# A helical minibinder on the surface of a dUTP diphosphatase

The surface covered in this study is a patch of strands, loops and a short helical stretch on dUTP diphosphatase from Eubacteriales. It mixes hydrophobic side chains with polar groups and exposed backbone. The binder is a 63-residue miniprotein with two helices.

Target sequence: MIYFEKVSRVDEVKLPERATQGSAGYDFFAPEDVILPAKQLTRVKTGVKCLLRPYMFLMLSNRSSNPSKKGLFLANGIGVVDADYYDNPDNEGEIAFEFYNMRDEDVIIKKDEKIGQGIISTFNKVRDDKVTAIRDGGFGSTDNK

Starting binder: MLSEELKKVLRDSKDVMRPAAKALENGEEGSSPVGRNLVKQLKKALEYFDEEDKKEILEIIKS

Predicted structure:
Amino acid sequence: MIYFEKVSRVDEVKLPERATQGSAGYDFFAPEDVILPAKQLTRVKTGVKCLLRPYMFLMLSNRSSNPSKKGLFLANGIGVVDADYYDNPDNEGEIAFEFYNMRDEDVIIKKDEKIGQGIISTFNKVRDDKVTAIRDGGFGSTDNK
Amino acid sequence: MLSEELKKVLRDSKDVMRPAAKALENGEEGSSPVGRNLVKQLKKALEYFDEEDKKEILEIIKS
């Protein structure tokens, strides 16, 4: 089962949704107004976490209009949200977009305005994949600490 | 002139953005939805800079 869910940090947030039946991306909406200062990198929190199956990840991409209309460049070009990011003890798995503001003036993303999009994707493992570590994520795991 | 913060962002992004930079130079669009988004993002980002800075941005990404 896969779904989007509000994180406890916010009171309410519009959950991500696709614009059309043929769209690959889920649009994320701002849970609050965010000011992105001129010529700086800003981490924009979404108020949302995503439950994924182990063979899935969420690829974050910029809105096509963000560079031209707001001057926002998505850091690293894309984001990757692993399935085991969900409910991690540091931030509950809250998804965030990191933007560099290319302009000489502050830019705002207003509450309920689109931030960016996420594409649910799958991955495969190589023949000799030997990874056995499990990210407990520290999600309430106090058995050894 | 490019700030040190922006140069760092570009250097950290270059492995993802290098194919987009090459496609843009060839007048091509990306071949996948993600690739097309990256080419479009880079093309628009460059419009914020003068020719000297555009050259530096592309040099950093392709380096």
């Amino acid at each position: 089962m896969i779904y989007f869910e509000k994180v406890s940090r916010v009171d309410e947030v519009k959950l991500p949704e696709r614009a059309t039946q043929g769209s690959a991306g889920y649009d994320f909406f701002a849970p609050e107004d965010v000011i992105l200062p001129a010529k700086q990198l800003t981490r924009v929190k979404t108020g949302v976490k995503c439950l994924l199956r182990p063979y899935m990840f969420l690829m974050l991409s910029n809105r096509s209009s963000n560079p031209s209309k707001k001057g926002l460049f998505l850091a690293n070009g894309i984001g990757v949200v692993d399935a085991d990011y969900y409910d991690n003890p540091d931030n509950e798995g809250e998804i965030a977009f990191e933007f560099y503001n290319m302009r000489d003036e502050d830019v705002i993303i207003k509450k309920d305005e689109k931030i960016g999009q996420g594409i649910i994707s799958t991955f495969n493992k190589v023949r000799d994949d030997k990874v056995t570590a499990i990210r407990d994520g520290g999600f309430g795991s106090t058995d050894n600490k | 002139m490019l700030s040190e913060e922006l140069k760092k962002v570009l250097r950290d992004s270059k492995d993802v953005m290098r194919p987009a930079a090459k496609a843009l130079e060839n007048g091509e669009e990306g071949s996948s939805p993600v690739g097309r988004n990256l080419v479009k993002q880079l093309k628009k980002a460059l419009e914020y800079f003068d020719e000297e800075d555009k050259k530096e941005i592309l040099e950093i990404i392709k380096s």

Structures and outcomes alike are computed rather than measured, each effect being inferred from the modelled interface. Every round alters the parent sequence, the best design up to that point, and is compared with it. The starting binder has no reliably predicted position on the target.

## 1. p.Ser3Asp/p.Leu6Arg

Introducing p.Ser3Asp/p.Leu6Arg is predicted to lower binding. The substitutions add a negative charge to the binder's opening loop and a positive charge to helix 1. Neither parent nor variant docks convincingly, so there are no contacts to explain the difference. The starting sequence remains the parent.

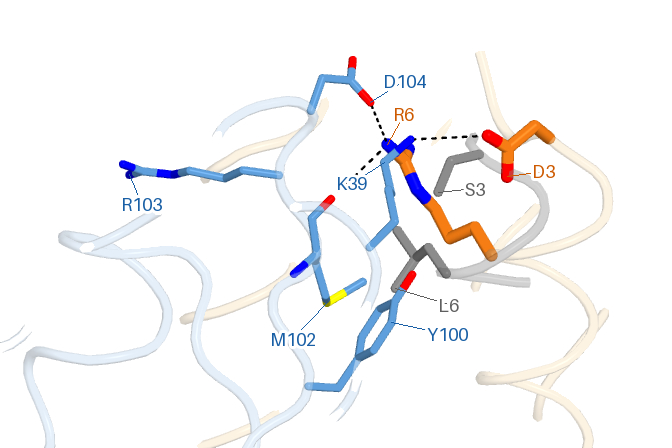
The p.Ser3Asp/p.Leu6Arg sites near target Tyr100, Met102 and Arg103, with the old binder overlaid on the new pose; old side chains are gray, new ones orange and target residues blue. Throughout, dashed lines are the polar contacts of just the one model drawn; the text follows the consensus of the predictions, so the two can differ.

## 2. p.Leu6Asn/p.Asn37Tyr

In this model, p.Leu6Asn/p.Asn37Tyr appears to leave the binder worse at binding. Helix 1 trades a hydrophobic side chain for a small amide, while helix 2 gains an aromatic ring. The placement is again too uncertain to interpret, and the pair is dropped.

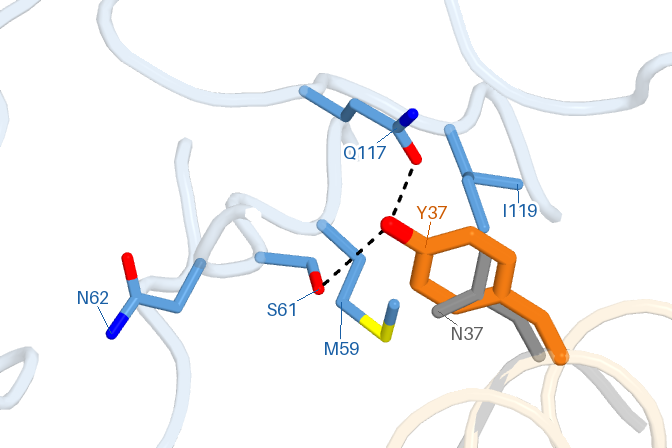
The p.Asn37Tyr site near target Met59, Ser61 and Asn62, with the old binder overlaid on the new pose.

## 3. p.Leu6Phe/p.Lys40Phe

Bearing p.Leu6Phe/p.Lys40Phe, the binder is expected to bind far more strongly, and a well-defined complex emerges. On helix 1, Phe6 rests against the target's Phe73, Tyr100 and Met102. On helix 2, Phe40 lies over the target's Ser64 and Ser68.

Aromatic rings and methionine make good partners for phenylalanine, so Phe6 plausibly provides a hydrophobic anchor, with Phe40 covering a flatter, more polar spot. Their separate contributions are unknown. Both enter the parent sequence.

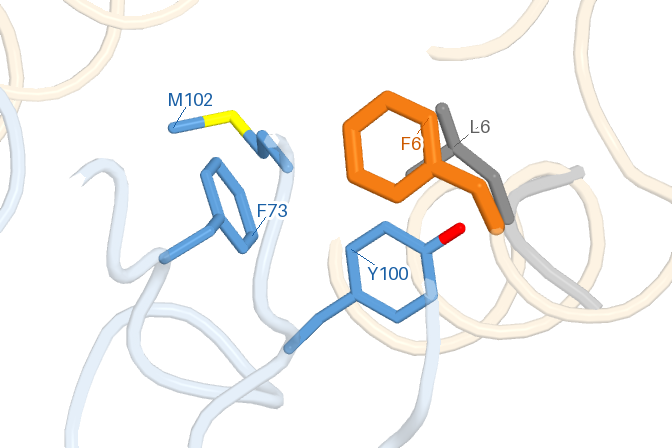
The p.Leu6Phe substitution beside target Phe73, Tyr100 and Met102.

## 4. p.Gln41Arg/p.Phe49Thr

Introducing p.Gln41Arg/p.Phe49Thr is predicted to lower binding sharply. In the parent, Gln41 of helix 2 touches the target's Asn62, Pro67 and Phe73, and hydrogen-bonds to Asn62 and the Leu74 backbone. Binder Phe49, in the following loop, leans on target Met102.

The variant has no dependable pose. A long, charged arginine may fit poorly in so enclosed a site, and threonine offers methionine less nonpolar surface. Neither is kept.

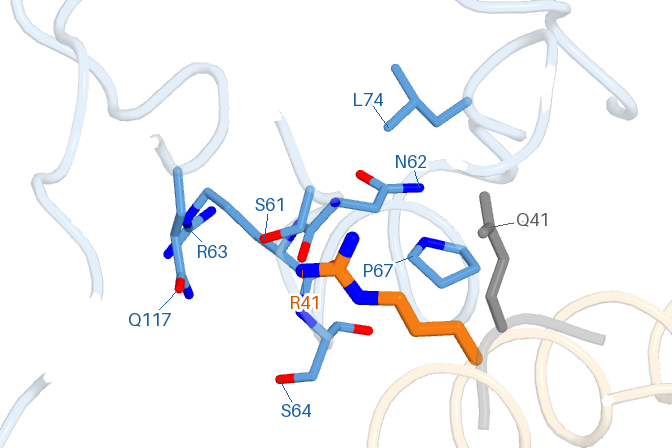
The p.Gln41Arg site near target Asn62, Pro67 and Leu74, with the variant overlaid on the parent's pose.

## 5. p.Phe6Met/p.Asp12His

In this model, p.Phe6Met/p.Asp12His appears to weaken binding. Binder Met6 retains the contact with target Tyr100 but misses Phe73 and Met102, and binder Phe49 also loses Met102. Position 12 of helix 1 only grazes target Asn76, before and after. The contacts suggest that a flexible chain fills the site at position 6 less well than a ring. The parent stands.

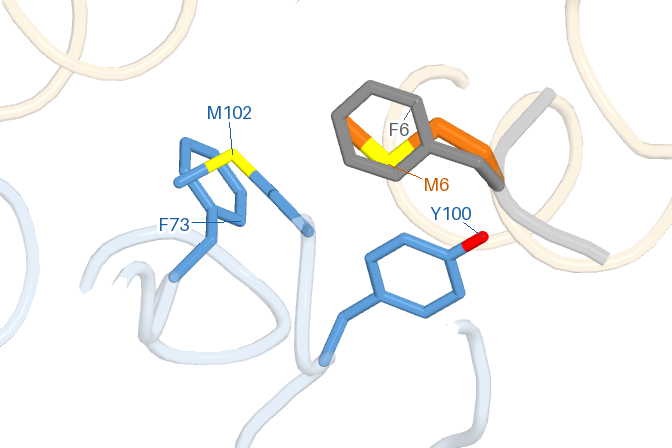
The p.Phe6Met substitution beside target Phe73, Tyr100 and Met102.

## 6. p.Glu5Gly/p.Asp12Leu

Bearing p.Glu5Gly/p.Asp12Leu, the binder is expected to bind less strongly. Glu5, early in helix 1, lies against the target's Gln40, Leu41 and Tyr100 and hydrogen-bonds to the Leu41 backbone. Glycine keeps only a faint contact with Tyr100, and it also tends to loosen helices. Binder Leu12 stays as marginal to target Asn76 as the aspartate, making position 5 the likelier cause. Both substitutions are discarded.

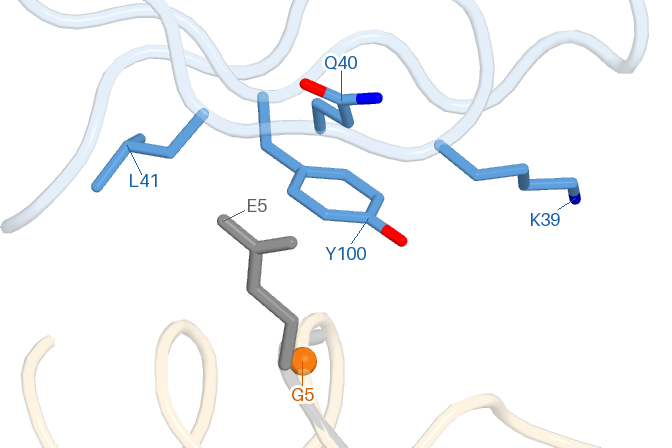
The p.Glu5Gly substitution near target Gln40, Leu41 and Tyr100.

## 7. p.Phe6Leu/p.Lys44Phe

Introducing p.Phe6Leu/p.Lys44Phe is predicted to lower binding greatly. Of the target trio Phe73, Tyr100 and Met102, binder Leu6 reaches only Tyr100. On helix 2, Phe44 meets target Pro67 and Ser68 just as the lysine does, gaining no new partner.

Elsewhere, binder Ser3 loses its hydrogen bond to target Tyr100, and binder Phe40 comes away from target Ser64 and Ser68. The disturbance thus seems to span both helices, and the parent is retained.

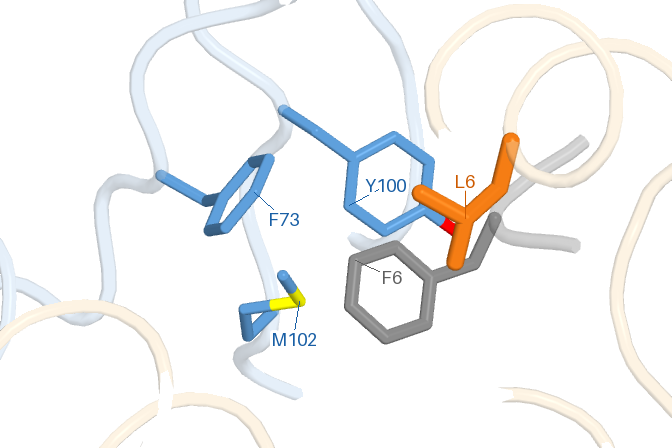
The p.Phe6Leu substitution beside target Phe73, Tyr100 and Met102.

## 8. p.Lys44Glu/p.Phe49Met

In this model, p.Lys44Glu/p.Phe49Met appears to leave the binder much worse at binding. Binder Glu44 still touches target Pro67 and Ser68, and binder Met49 still touches target Met102. The only loss is a hydrogen bond from binder Tyr48 to the backbone of target Gly71. The charge reversal or the missing ring may matter, but the contacts hardly explain so large a fall. The pair is set aside.

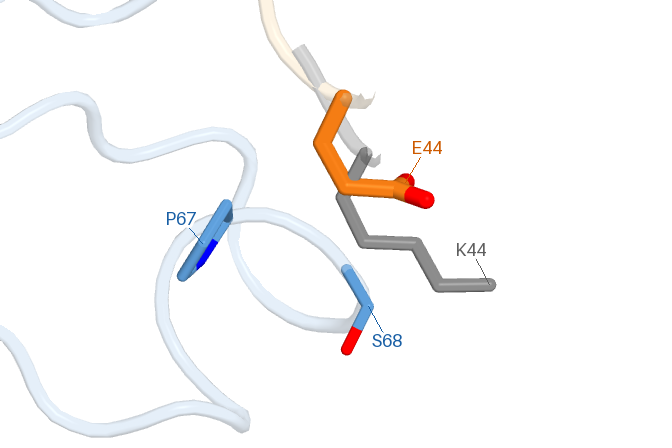
The p.Lys44Glu substitution beside target Pro67 and Ser68.

## 9. p.Glu5Asp/p.Phe6Tyr

Bearing p.Glu5Asp/p.Phe6Tyr, the binder is expected to bind far less strongly. Both changes look conservative, yet the complex can no longer be modelled with confidence. Aspartate may be too short to reproduce the binder's contacts with target Gln40, Leu41 and Tyr100. Tyrosine may force a hydroxyl into the nonpolar site that binder Phe6 occupies. Either could be responsible, and neither is carried forward.

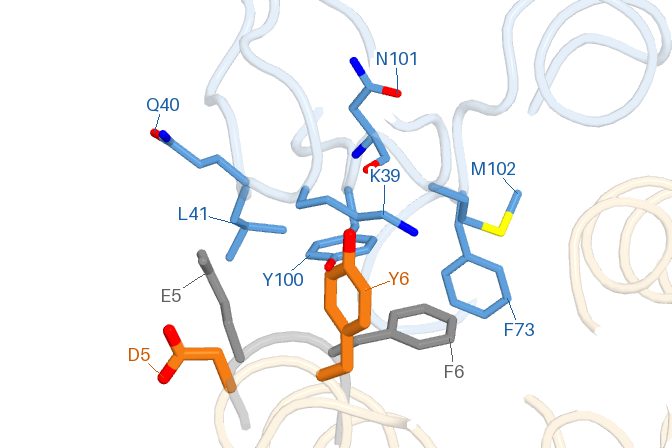
The p.Glu5Asp/p.Phe6Tyr sites near target Leu41, Phe73 and Tyr100, with the variant overlaid on the parent's pose.

## 10. p.Glu5Leu

Introducing p.Glu5Leu is predicted to raise binding. Binder Leu5 keeps the glutamate's packing against target Gln40, Leu41 and Tyr100 but gives up the hydrogen bond to the Leu41 backbone.

This lone substitution shows that the bond is dispensable in the model. Together with the glycine and aspartate variants, it suggests that the site rewards a side chain large enough to cover it, preferably with no charge to bury. Leu5 joins the parent sequence.

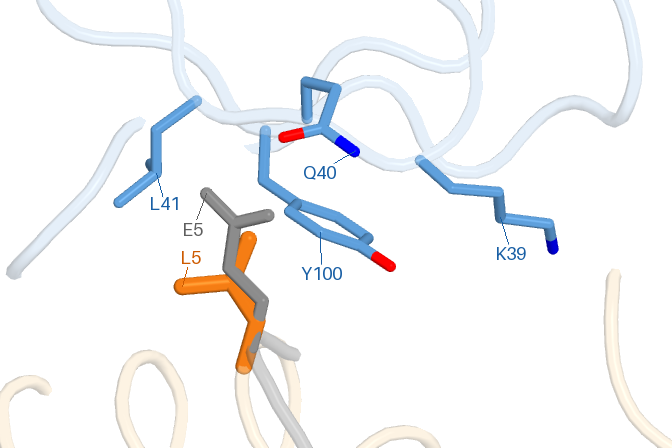
The p.Glu5Leu substitution beside target Gln40, Leu41 and Tyr100.

## 11. p.Val9Trp/p.Asp12Leu

In this model, p.Val9Trp/p.Asp12Leu appears to weaken binding severely, leaving no trustworthy pose. In the parent, Val9 of helix 1 nestles among the target's Leu41, Phe73 and Tyr100, where tryptophan is probably too large. Binder position 12 only skims target Asn76, and leucine there is compatible with docking in round 6, so suspicion falls mainly on Trp9. The parent is unchanged.

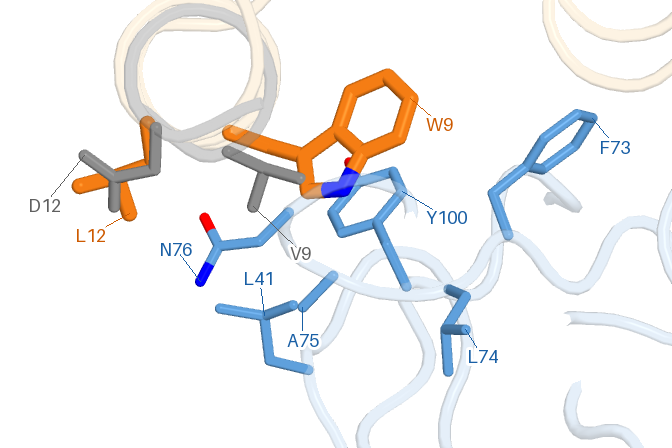
The p.Val9Trp/p.Asp12Leu sites near target Leu41, Phe73, Asn76 and Tyr100.

## 12. p.Phe40Thr/p.Tyr48Asp

Bearing p.Phe40Thr/p.Tyr48Asp, the binder is expected to bind much less strongly. In this parent, Phe40 covers target Ser64, Pro67 and Ser68, whereas threonine just brushes Ser64. Tyr48, late in helix 2, packs against target Gly71, Met102 and Arg103 and hydrogen-bonds to the backbone of Pro67 and Gly71. Aspartate exchanges all this for a salt bridge to Arg103.

Binder Leu10 gains target Phe73, and binder Lys44 bonds to the target's Ser64 backbone, but binder Leu5 and Ala45 lose target Leu41 and Phe73, respectively. The new interactions apparently cannot replace two rings, and the variant is dropped.

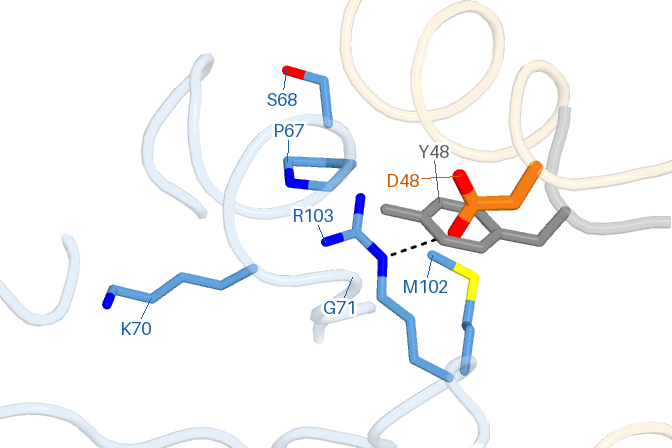
The p.Tyr48Asp substitution near target Pro67, Gly71, Met102 and Arg103.

## 13. p.Leu5Tyr/p.Tyr48Leu

Introducing p.Leu5Tyr/p.Tyr48Leu is predicted to lower binding steeply, and the binder's placement becomes uncertain. Leucine at position 48 cannot make the tyrosine's hydrogen bonds to the backbone of target Pro67 and Gly71. Tyrosine at position 5 might crowd target Gln40, Leu41 and Tyr100. The effects cannot be separated, and the parent stays.

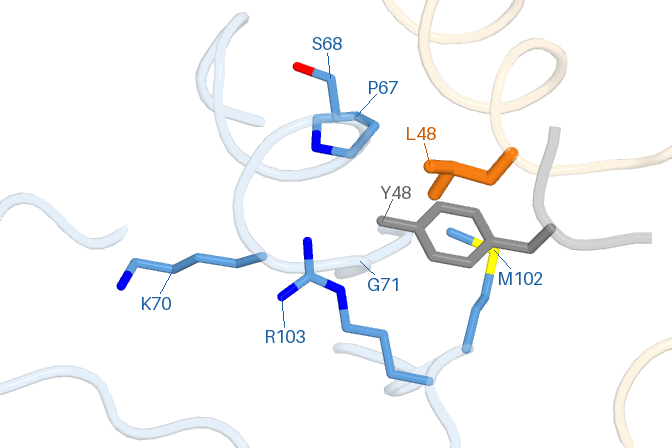
The p.Tyr48Leu substitution near target Pro67, Gly71, Met102 and Arg103.

## 14. p.Phe6Leu/p.Lys44Phe

In this model, p.Phe6Leu/p.Lys44Phe, now on a parent containing Leu5, appears to weaken binding, though less than in round 7. Binder Leu6 keeps target Tyr100 and Met102 but misses Phe73, while binder Phe44 preserves the contacts with target Pro67 and Ser68.

Binder Met17 picks up target Phe73 as binder Ala45 loses it. Hydrogen bonds from binder Ser3 to target Tyr100 and from binder Tyr48 to the target's Pro67 backbone also disappear. Leu5 may cushion the change, but the pair is again discarded.

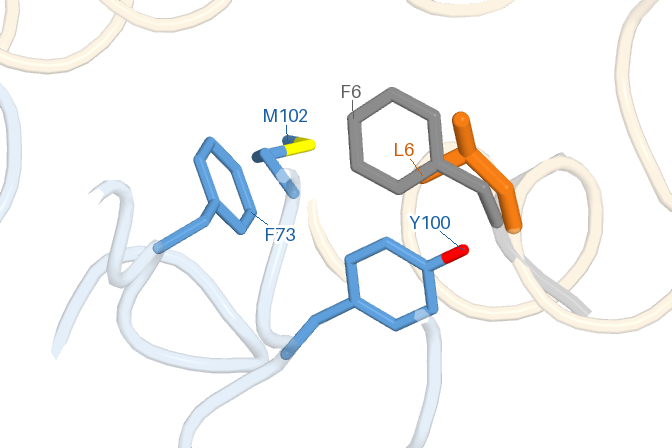
The p.Phe6Leu substitution beside target Phe73, Tyr100 and Met102.

## 15. p.Phe6Leu/p.Asp12Glu

Bearing p.Phe6Leu/p.Asp12Glu, the binder is expected to bind less strongly. Binder Leu6 touches only target Tyr100, and binder Glu12 remains at the fringe of target Asn76. Binder Ser3, Ala45 and Tyr48 lose the same contacts as in round 14. Since those losses recur with Lys44 intact, removal of the Phe6 ring is their probable source. The parent is kept.

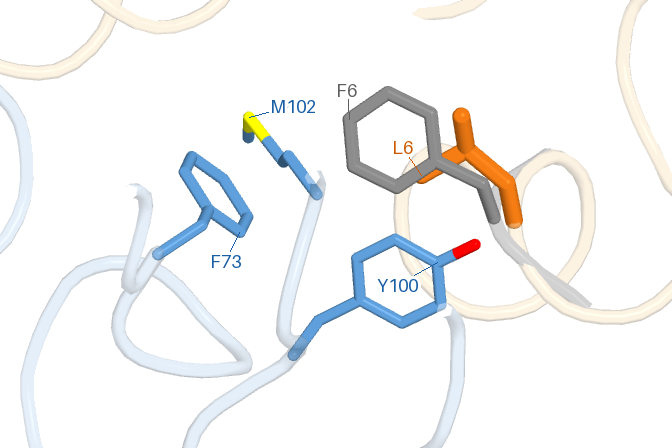
The p.Phe6Leu substitution near target Phe73, Tyr100 and Met102.

## 16. p.Gln41Thr/p.Ala45Ser

Introducing p.Gln41Thr/p.Ala45Ser is predicted to raise binding. Both helix 2 positions actually lose partners. Thr41 keeps only target Pro67, surrendering Asn62, Phe73 and the bond to the Leu74 backbone. Ser45 keeps target Met102 but not Phe73.

Elsewhere, binder Leu10 gains target Phe73, and binder Tyr48 adds packing against target Pro67 and a hydrogen bond to Arg103. Binder Leu5 and Lys44 lose target Leu41 and Ser68, respectively. A shorter residue at position 41 may let the helices settle more favorably, although neither substitution is tested alone. Both enter the parent sequence.

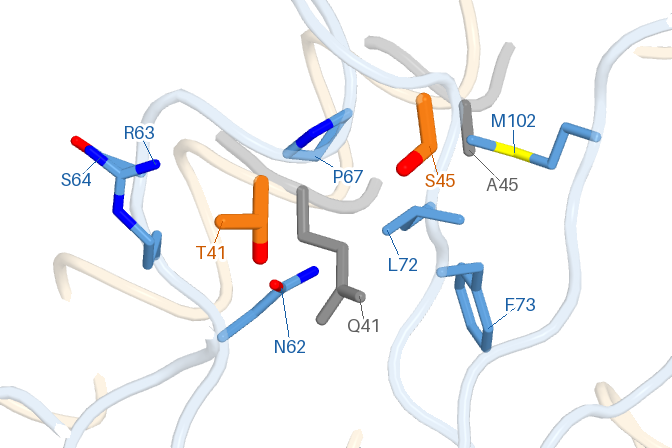
The p.Gln41Thr/p.Ala45Ser substitutions near target Asn62, Pro67, Phe73 and Met102.

## 17. p.Lys44Pro

In this model, p.Lys44Pro appears to leave the binder far worse at binding. Binder position 44 touches target Pro67 either way, so the contacts give no explanation. Proline lacks the backbone amide hydrogen that a helix needs, and it probably strains helix 2 between Phe40 and Tyr48. It is not adopted.

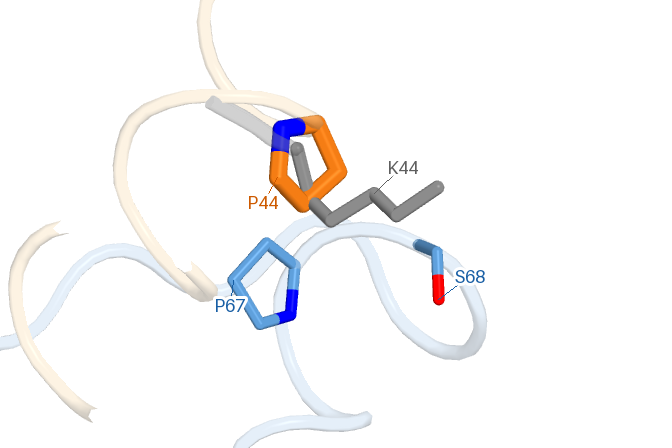
The p.Lys44Pro substitution beside target Pro67 and Ser68.

## The resulting design and what the target favors

The best design comes from round 16 and carries p.Glu5Leu/p.Leu6Phe/p.Lys40Phe/p.Gln41Thr/p.Ala45Ser. Its interface is modelled with confidence, and its predicted binding far exceeds that of the starting binder.

Final binder: MLSELFKKVLRDSKDVMRPAAKALENGEEGSSPVGRNLVFTLKKSLEYFDEEDKKEILEIIKS

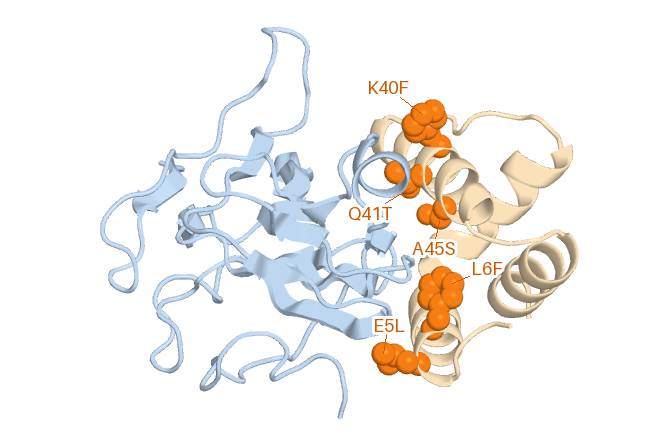
The whole final complex, with the target pale blue, the binder pale orange and side chains that differ from the start as orange spheres.

The predictions favor hydrophobic coverage of the target's Phe73, Tyr100 and Met102. On helix 1, this means phenylalanine at position 6, flanked by leucine at 5 and a compact valine at 9. Binder Leu10 and Phe49 extend the coverage, and binder Ser3 hydrogen-bonds to Tyr100. Position 12 contributes little contact.

On helix 2, they favor phenylalanine at position 40 over target Ser64, lysine at 44 beside target Pro67, and the small pair Thr41 and Ser45. Tyrosine suits position 48, where it combines packing with hydrogen bonds to target Arg103 and the backbone of Pro67, Ser68 and Gly71. Binder Ser13 and Asn37 add bonds to the target's backbone at Asn76 and Asn62, though their importance is unresolved.

The models argue against proline within helix 2. More tentatively, because the evidence comes from paired substitutions, they disfavor replacing the rings at positions 6, 40, 48 and 49, shortening position 5, enlarging position 9, and placing arginine at 41 or glutamate at 44. Overall, the predictions favor close-fitting side chains on intact helices, even at the cost of an individual hydrogen bond.